# Designing a three-helix binder around an exposed tryptophan on SdhE

The most distinctive feature of this site is a tryptophan in a short glycine-containing stretch of the target, a broad aromatic surface that a binder can cover. The target is the FAD assembly factor SdhE from a gammaproteobacterium, a small protein that helps attach FAD to succinate dehydrogenase.

Target sequence: MLNELEKKILWQCRRGLWELDAILIPFVEKCFSSLDDSEITQFRELLSYEDIELFDILVNKKEFEDKALGSMVAKIIEFQNSSLGVKN

The binder is a 91-residue helical miniprotein that meets the target with its first and third helices.

Starting design: PSEAEKERAIERIKRLMIRAASKAKREYLESPDIDLALLDRMEREAERRMEAVAGRVPSPEVEKALRWYRSLLRRNFAIIRALMLARRAAQ

The two are predicted to dock like this:
Amino acid sequence: MLNELEKKILWQCRRGLWELDAILIPFVEKCFSSLDDSEITQFRELLSYEDIELFDILVNKKEFEDKALGSMVAKIIEFQNSSLGVKN
Amino acid sequence: PSEAEKERAIERIKRLMIRAASKAKREYLESPDIDLALLDRMEREAERRMEAVAGRVPSPEVEKALRWYRSLLRRNFAIIRALMLARRAAQ
Repeated sequence: MLNELEKKILWQCRRGLWELDAILIPFVEKCFSSLDDSEITQFRELLSYEDIELFDILVNKKEFEDKALGSMVAKIIEFQNSSLGVKN
Repeated sequence: PSEAEKERAIERIKRLMIRAASKAKREYLESPDIDLALLDRMEREAERRMEAVAGRVPSPEVEKALRWYRSLLRRNFAIIRALMLARRAAQ
């Protein structure tokens, strides 16, 4: 069941922009097994956002107003920073 | 220009970039043998449209946004070209 859920989530990480794929797919591949059920639910809800919204949140790193999903966004951004090295 | 005009221009530039990059990615995935001349034309047309929006609302903020989104547009198209070259090399 978890392998099928992870595959479905990976499919949903394929977006219209290569920048989004490059952020979301490695996060799932490396971090999905360490997410608890609440975090998985948050990630799936985040994937329901449109590409324009995800781009603003993950690429432009604009403030995210949905407090419930904010910790998941922070986790994704922290993973991205550790993978690319620390940026100012 | 007013803050509202600048915000709308930046949003429009972002949408033009995302729409063009997304269309190019979709077309590549559906037909990986697309013409490089077509890709060049798509990229330049998107750049022209983004630049036209910025030209109607001249400001440091809009110009900074234009440079940022233009660089992202160029990177998205470069990825498609790199994938096409890698695919041809594997054949």

The tryptophan is W18 of the target. Around it lay R15, G16, L17, E19 and D21, and beyond them a second patch formed by I52, F55, D56 and N60, with K62 nearby. In the starting model, helix 3 of the binder covered W18 with N76, I79, I80 and L83, while helix 1 ran from D56 and F55 up to G16. Both the structures and the binding effects described here were computed, not measured; plausible as they may be, they remain predictions.

Substitutions were tried in small groups, each on the best design so far, called the working design.

## Trial 1: Y to F at position 69, R to A at position 75, N to H at position 76

All three substitutions fell on helix 3. Y69 packed against the target's F55 and hydrogen bonded to N60. R75 made only marginal contact with E19. N76 lay on W18, with its side chain hydrogen bonded to the W18 backbone and to E19.

Together, the substitutions were predicted to render the binder far less sticky toward the target, and the working design was kept. The model gave no reliable placement for the new side chains. One possible reason is that phenylalanine, lacking a hydroxyl, could not replace the tyrosine's hydrogen bond to N60, but the trial could not separate the three changes.

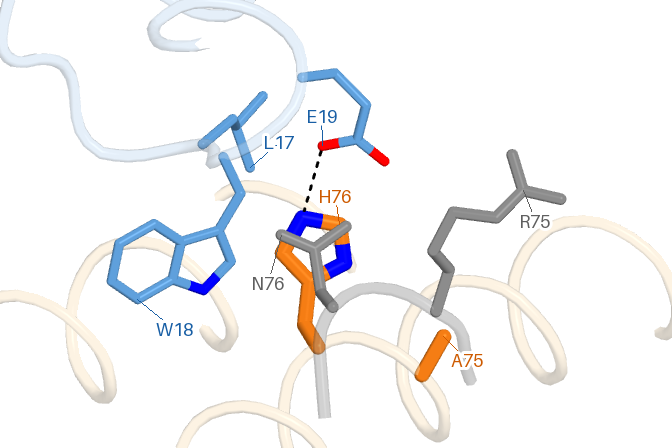
Close-up of N to H at position 76 and R to A at position 75, with the old side chains in gray, the new ones in orange and target residues L17, W18 and E19 in blue. Only one of the repeated predictions is pictured each time, with dashes for its possible hydrogen bonds; the description keeps to bonds found in a majority of the models.

## Trial 2: K to D at position 14, K to R at position 25

Both lysines belonged to helix 1. K14 packed on the target's F55 and D56 and formed a salt bridge with D56, although K62 was a like charge nearby. K25 packed on G16 and W18, hydrogen bonded to the backbone of the target's R15, and paired with D21.

In the double variant, recognition of the target was predicted to be far poorer, so neither change was carried forward. No dependable bound model emerged. The aspartate at position 14 probably hurt by placing a negative charge where the lysine had faced D56. Arginine kept the positive charge at position 25, and its own effect stayed unresolved.

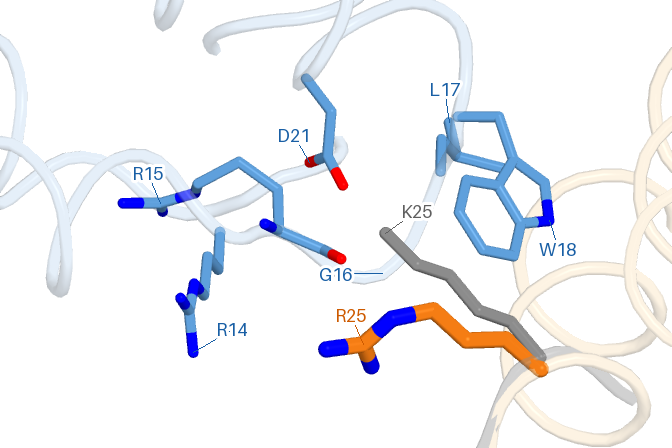
Close-up of K to R at position 25, the variant laid onto the earlier design's pose, with target residues R14, R15, G16, L17, W18 and D21.

## Trial 3: W to R at position 68, I to K at position 79

These were helix 3 positions at different parts of the site. W68 hydrogen bonded to the target's N60, and I79 packed on W18.

Adding both substitutions was predicted to make binding far tighter, and R68 and K79 entered the working design. R68 kept the hydrogen bond to N60, K79 still packed on W18, and K14 gained packing on I52. The listed contacts barely changed, so they don't explain so large a gain. The two added positive charges may have suited a target surface that carries several acidic residues.

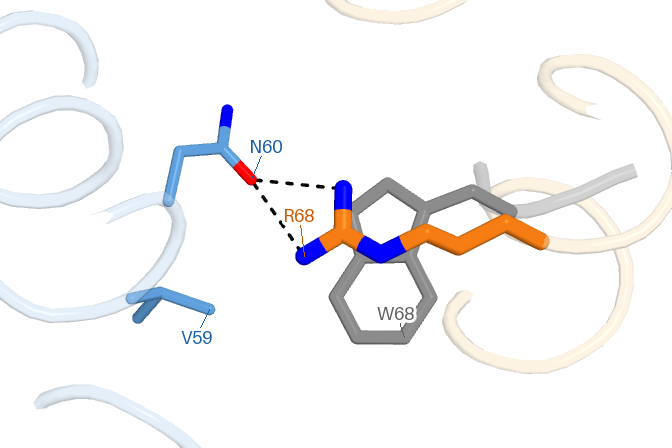
Close-up of W to R at position 68, with target residues V59 and N60.

## Trial 4: A to H at position 21, S to E at position 22, I to L at position 80

A21 on helix 1 only grazed the target's G16 and L17, while its neighbor S22 packed on G16. On helix 3, I80 packed on W18.

If these three were applied together, binding was predicted to go down sharply; the working design stood. The new side chains had no trustworthy position against the target. Histidine and glutamate are both much larger than the residues they replaced, and the added bulk near G16 may have disturbed a close approach. The leucine's share could not be judged.

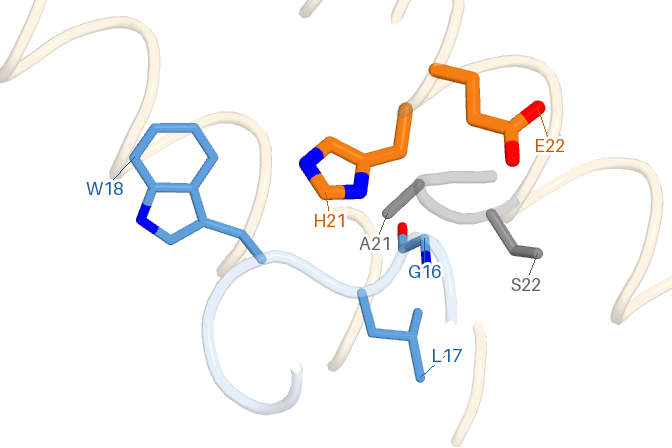
Close-up of A to H at position 21 and S to E at position 22, with target residues G16, L17 and W18.

## Trial 5: E to K at position 11, K to N at position 25

E11, early in helix 1, sat near the target's D56, a like-charge pairing. K25 still held the R15 backbone, packed on G16 and W18, and paired with D21.

Once both substitutions were in the sequence, affinity was predicted to be far lower, and they were dropped. The binder settled into a different pose, in which K11 had no steady contact and N25 hydrogen bonded to E19. Asparagine is shorter than lysine and uncharged, so it could not keep the salt bridge with D21, a likely part of the loss.

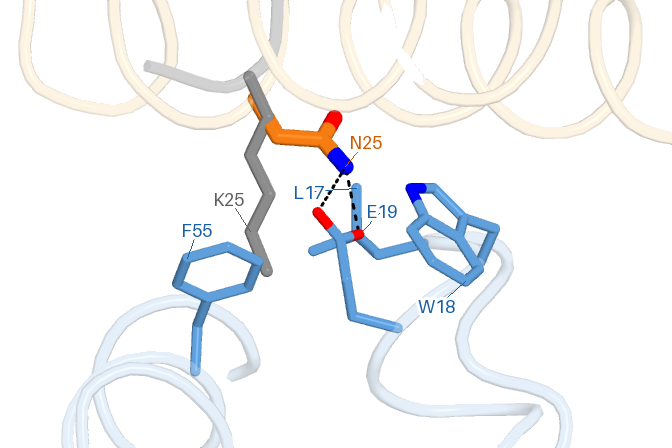
Close-up of K to N at position 25, the old binder laid onto the new pose, with target residues L17, W18, E19 and F55.

## Trial 6: K to M at position 14, R to F at position 68

K14 now packed on the target's I52 and F55 and kept its salt bridge with D56. R68, introduced in trial 3, hydrogen bonded to N60.

With both substitutions, the binder was predicted to bind the target much less avidly, and the working design was unchanged. M14 packed on F55 and D56 but had no charge to pair with D56, while F68 made only slight contact with N60. M17 also lost its packing on F55, and I80 its packing on W18. The shared theme was probably the loss of polar, positively charged groups.

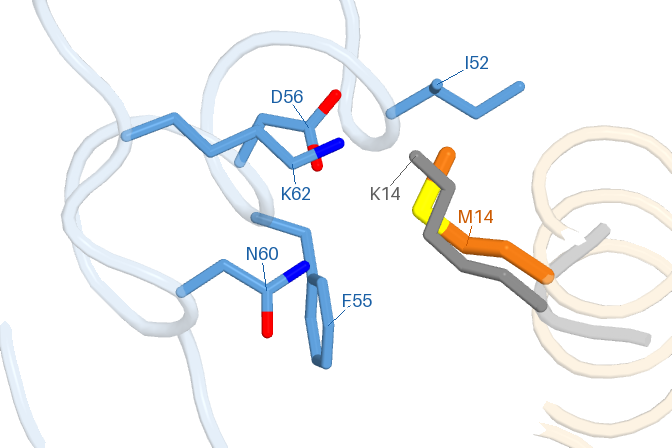
Close-up of K to M at position 14, with target residues I52, F55, D56, N60 and K62.

## Trial 7: L to A at position 72, L to Y at position 83

Two helix 3 leucines changed here. L72 packed on the target's E19 and F55, and L83 packed on W18.

The pair was predicted to leave the binder far less sticky toward the target, so both leucines stayed. A72 still packed on F55 but no longer on E19, while Y83 remained on W18. Elsewhere, R75 gained a salt bridge with E19 and L29 gained packing on W18, yet K14 and I18 both lost packing on F55. The smaller alanine may have left the area around F55 less well filled.

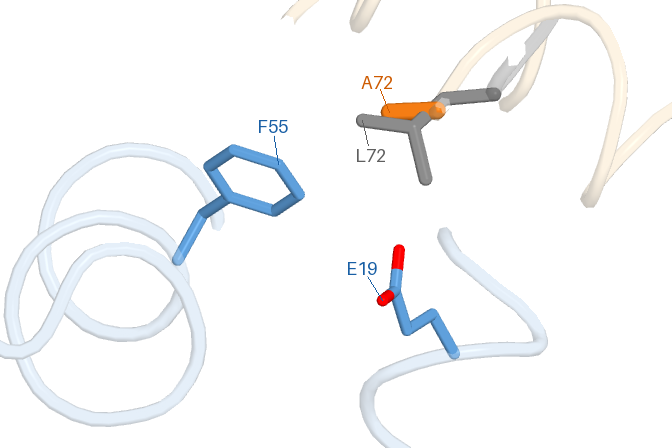
Close-up of L to A at position 72, with target residues E19 and F55.

## Trial 8: R to H at position 68, L to T at position 72, L to R at position 83

R68 hydrogen bonded to the target's N60, L72 packed on E19 and F55, and L83 packed on W18.

In the triple variant, recognition of the target was predicted to be far poorer, and nothing was carried forward. H68 kept the bond to N60, T72 kept F55 but not E19, and R83 still packed on W18. R75 gained a salt bridge with E19, while K14 lost its packing on F55. Threonine is smaller and more polar than leucine, which may have weakened the greasy contact at F55.

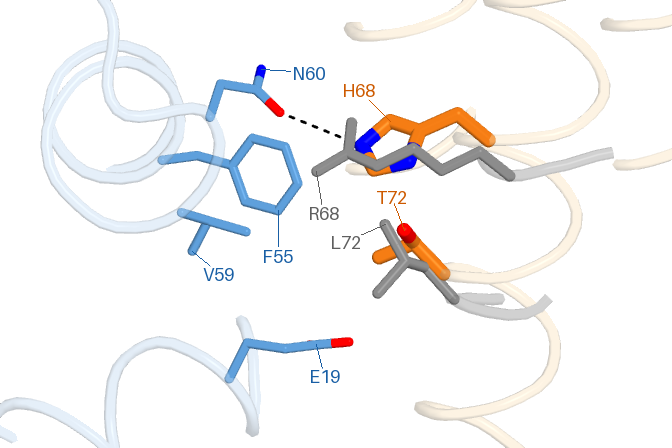
Close-up of L to T at position 72 and R to H at position 68, with target residues E19, F55, V59 and N60.

## Trial 9: I to V at position 18, I to T at position 80

I18 lay in the middle of the helix 1 contact, packed on the target's L17, I52 and F55. I80 on helix 3 packed on W18.

Adding both substitutions was predicted to make binding tighter, and V18 and T80 joined the working design. V18 kept L17 and I52 but gave up F55. T80 exchanged packing for a hydrogen bond to W18, and K14 gained packing on D56. The new polar contact at W18 may have helped, though the two changes were not tested apart.

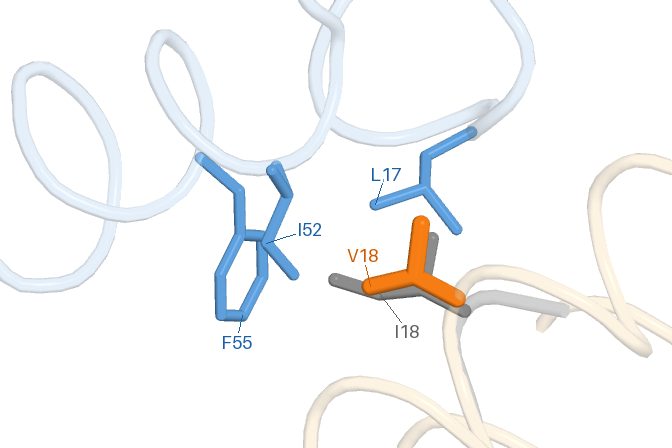
Close-up of I to V at position 18, with target residues L17, I52 and F55.

## Trial 10: S to L at position 22, N to D at position 76

S22 packed on the target's G16. N76 packed on W18 and hydrogen bonded to both the W18 backbone and E19.

If both were applied, binding was predicted to go down, though less severely than in most earlier setbacks, and the working design stayed put. L22 still packed on G16. D76 kept its contacts with W18 but lost the hydrogen bond to E19, and L72 lost its packing there too. Repulsion between two acidic residues, D76 and E19, probably contributed.

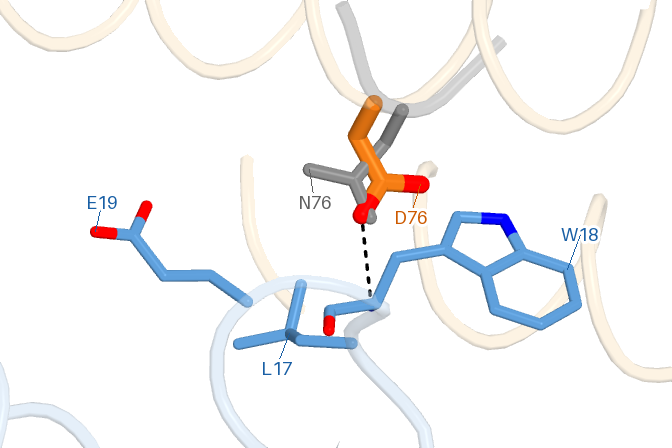
Close-up of N to D at position 76, with target residues L17, W18 and E19.

## Trial 11: K to F at position 25, Y to S at position 69

K25 linked the binder to the target's R15 backbone, G16, W18 and D21. Y69 packed on F55 and hydrogen bonded to N60.

Once both substitutions were in the sequence, affinity was predicted to be far lower, and both were rejected. No convincing complex was modelled. Phenylalanine could offer W18 an aromatic partner but not D21 a positive charge, and serine is too small to replace tyrosine's aromatic ring, so either loss could have mattered.

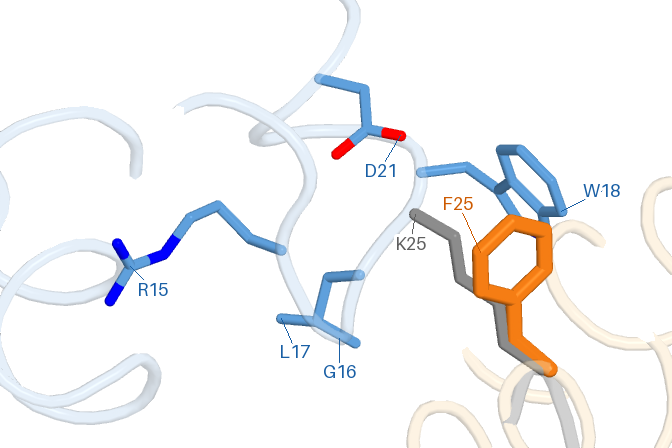
Close-up of K to F at position 25, the variant laid onto the earlier design's pose, with target residues R15, G16, L17, W18 and D21.

## Trial 12: R to D at position 19, Y to F at position 28, N to E at position 76

R19 and Y28, both on helix 1, had no steady contact with the target. N76 packed on W18 and hydrogen bonded to its backbone and to E19.

With all three, the binder was predicted to bind the target more avidly, and D19, F28 and E76 were carried forward. F28 now packed on W18. E76 packed on L17 and W18, and its side chain hydrogen bonded to the backbone of both W18 and E19, despite the like charge of E19. L72 lost its packing on E19, and D19 still touched nothing. Glutamate's extra length over aspartate may have allowed contacts that offset the repulsion.

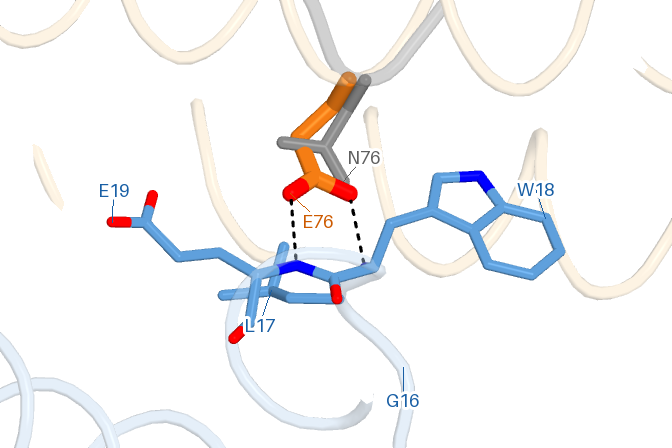
Close-up of N to E at position 76, with target residues G16, L17, W18 and E19.

## Trial 13: E to M at position 11, Y to I at position 69

E11 remained close to the like-charged D56 of the target. Y69 packed on F55 and hydrogen bonded to N60.

The two substitutions were predicted to render the binder far less sticky toward the target, and they were not kept. M11 only brushed E50, and I69 had no steady contact. K14 lost its packing on F55 and D56. Isoleucine has neither a ring nor a hydroxyl, which may explain why it could not stand in for tyrosine.

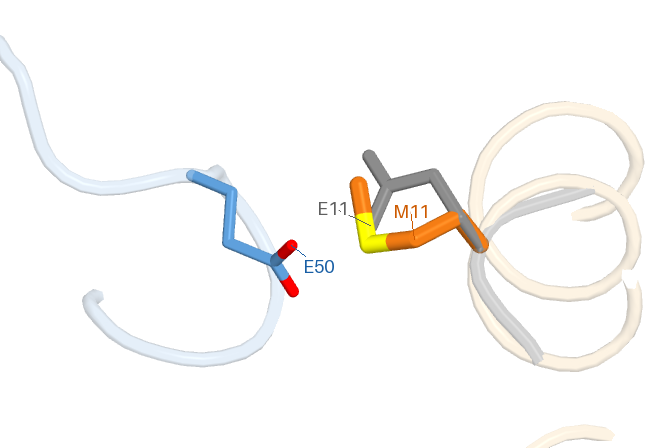
Close-up of E to M at position 11, the old binder laid onto the new pose, with target residue E50.

## Trial 14: S to L at position 22, L to Q at position 29, Y to N at position 69

S22 packed on the target's G16, L29 made minor contact with W18, and Y69 bridged F55 and N60.

In this variant, recognition of the target was predicted to be far poorer, so the working design held. The model could not place the complex with confidence. Asparagine is polar but has no aromatic ring to set against F55, a plausible part of the loss; the other two changes could not be ruled out.

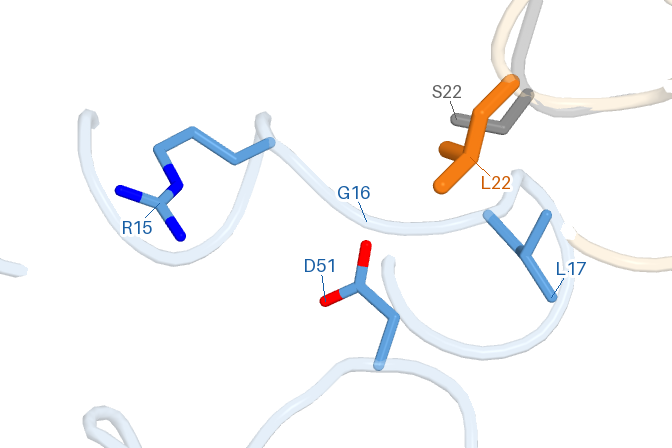
Close-up of S to L at position 22, with target residues R15, G16, L17 and D51.

## Trial 15: S to Y at position 22, L to M at position 83

S22 packed on the target's G16, and L83 packed on W18 from helix 3.

Adding both substitutions was predicted to make binding far weaker, and both original residues stayed. Again no reliable contacts could be read from the model. Tyrosine is far bulkier than serine and may have crowded the surface at G16. Methionine is greasy like leucine, so its part in the loss was less clear.

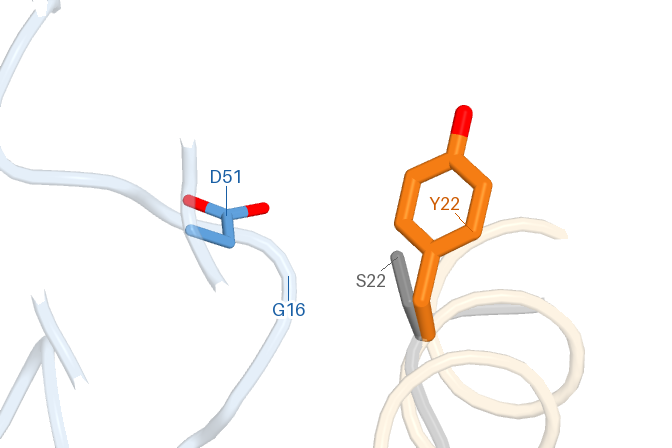
Close-up of S to Y at position 22, the variant laid onto the earlier design's pose, with target residues G16 and D51.

## Trial 16: K to G at position 14, Y to A at position 69, K to R at position 79

K14 packed on the target's I52, F55 and D56 and formed the salt bridge with D56. Y69 packed on F55 and hydrogen bonded to N60, and K79 packed on W18.

If all three were applied, binding was predicted to go down, and none was adopted. G14 barely reached I52, A69 had no steady contact, and R79 still packed on W18. The binder's R15 also lost I52, and V18 lost L17. Removing two large side chains probably stripped away much of the contact around F55 and D56.

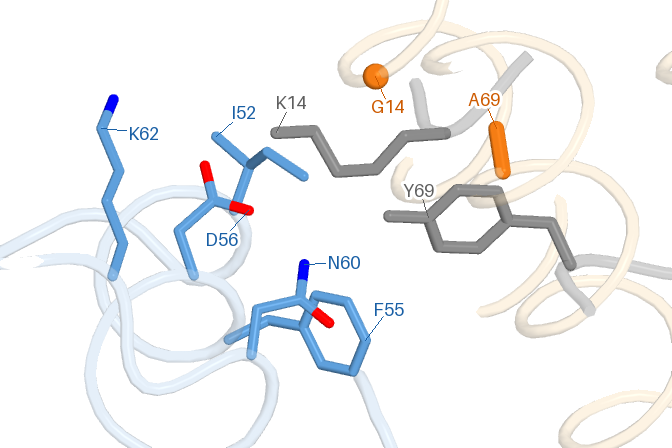
Close-up of K to G at position 14 and Y to A at position 69, with target residues I52, F55, D56, N60 and K62.

## Trial 17: K to I at position 25, Y to T at position 69, E to V at position 76

K25 held the target's R15 backbone, G16, W18 and D21. Y69 contacted F55 and N60, and E76 packed on L17 and W18 while bonding to the backbone of W18 and E19.

Once these were in the sequence, affinity was predicted to be far lower, and the working design was retained. No credible bound arrangement was found. Isoleucine and valine cannot form the side-chain hydrogen bonds that lysine and glutamate had made, which may account for part of the drop.

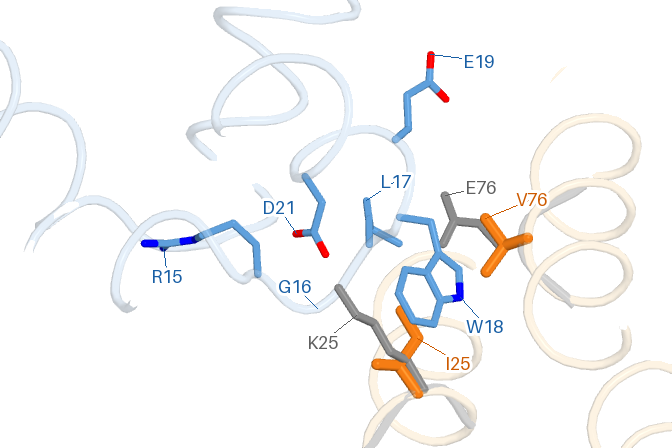
Close-up of K to I at position 25 and E to V at position 76, the variant laid onto the earlier design's pose, with target residues R15, G16, L17, W18, E19 and D21.

## Trial 18: E to K at position 7, K to H at position 25

E7, near the start of helix 1, had no steady contact with the target. K25 kept its full set: the R15 backbone, G16, W18 and D21.

With both substitutions, the binder was predicted to bind the target much less avidly, and neither was kept. K7 still touched nothing. H25 preserved the hydrogen bond to the R15 backbone and the packing on G16 and W18, but the salt bridge with D21 was gone. Histidine is shorter than lysine and often uncharged, so losing that pairing was a likely cause.

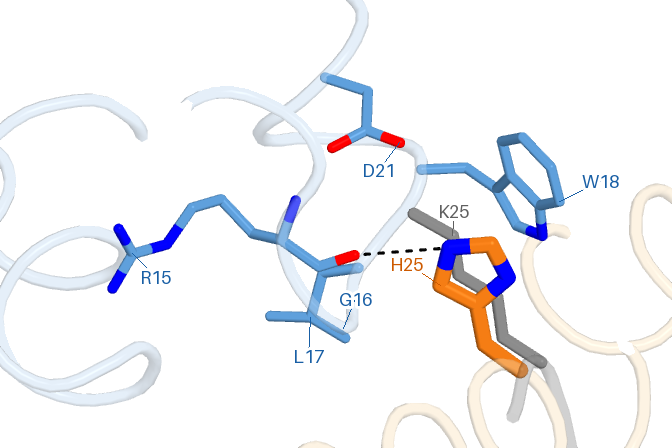
Close-up of K to H at position 25, with target residues R15, G16, L17, W18 and D21.

## The best design

The best design overall was the one from trial 12. It carried R68, K79, V18, T80, D19, F28 and E76, and was predicted to bind far better than the starting design, with a confidently modelled interface.

Final design: PSEAEKERAIERIKRLMVDAASKAKREFLESPDIDLALLDRMEREAERRMEAVAGRVPSPEVEKALRRYRSLLRREFAKTRALMLARRAAQ

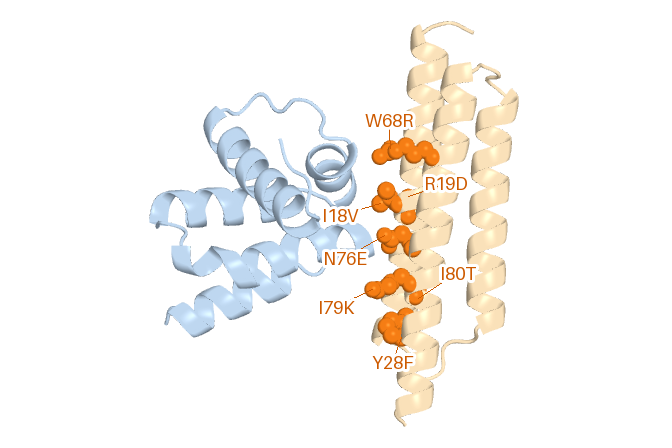
The whole final complex, with the target in pale blue, the binder in pale orange, and the side chains that differ from the start shown as orange spheres.

## What this target wants from a binder

The predictions favor a lysine at position 25, facing the target's R15 backbone, G16, W18 and D21. Arginine, asparagine, phenylalanine, isoleucine and histidine all appeared in losing variants, though always with another change. Position 14 also favors lysine, which can pack on I52 and F55 while pairing with D56; aspartate, methionine and glycine all fared worse in combination.

At position 69, the predictions favor tyrosine, whose ring meets F55 and which hydrogen bonds to N60. Six replacements accompanied losses, but none was tested alone. Small serine at position 22 looks safest beside G16, since glutamate, leucine and tyrosine all appeared in weaker variants.

W18 accepts a mixed cover: F28, E76, K79, T80 and L83 in the best design. At position 76, glutamate came with a gain and the shorter aspartate with a loss, so reach seems to matter as well as charge. Leucine is the cautious choice at positions 72 and 83, and arginine at position 68, where hydrogen bonding to N60 alone did not secure a good result.

The main things to avoid are an acidic side chain facing D56 from position 14, the loss of positive charge near D21, and bulk against G16. Because substitutions were tested in groups, these are preferences to test one at a time, not settled rules.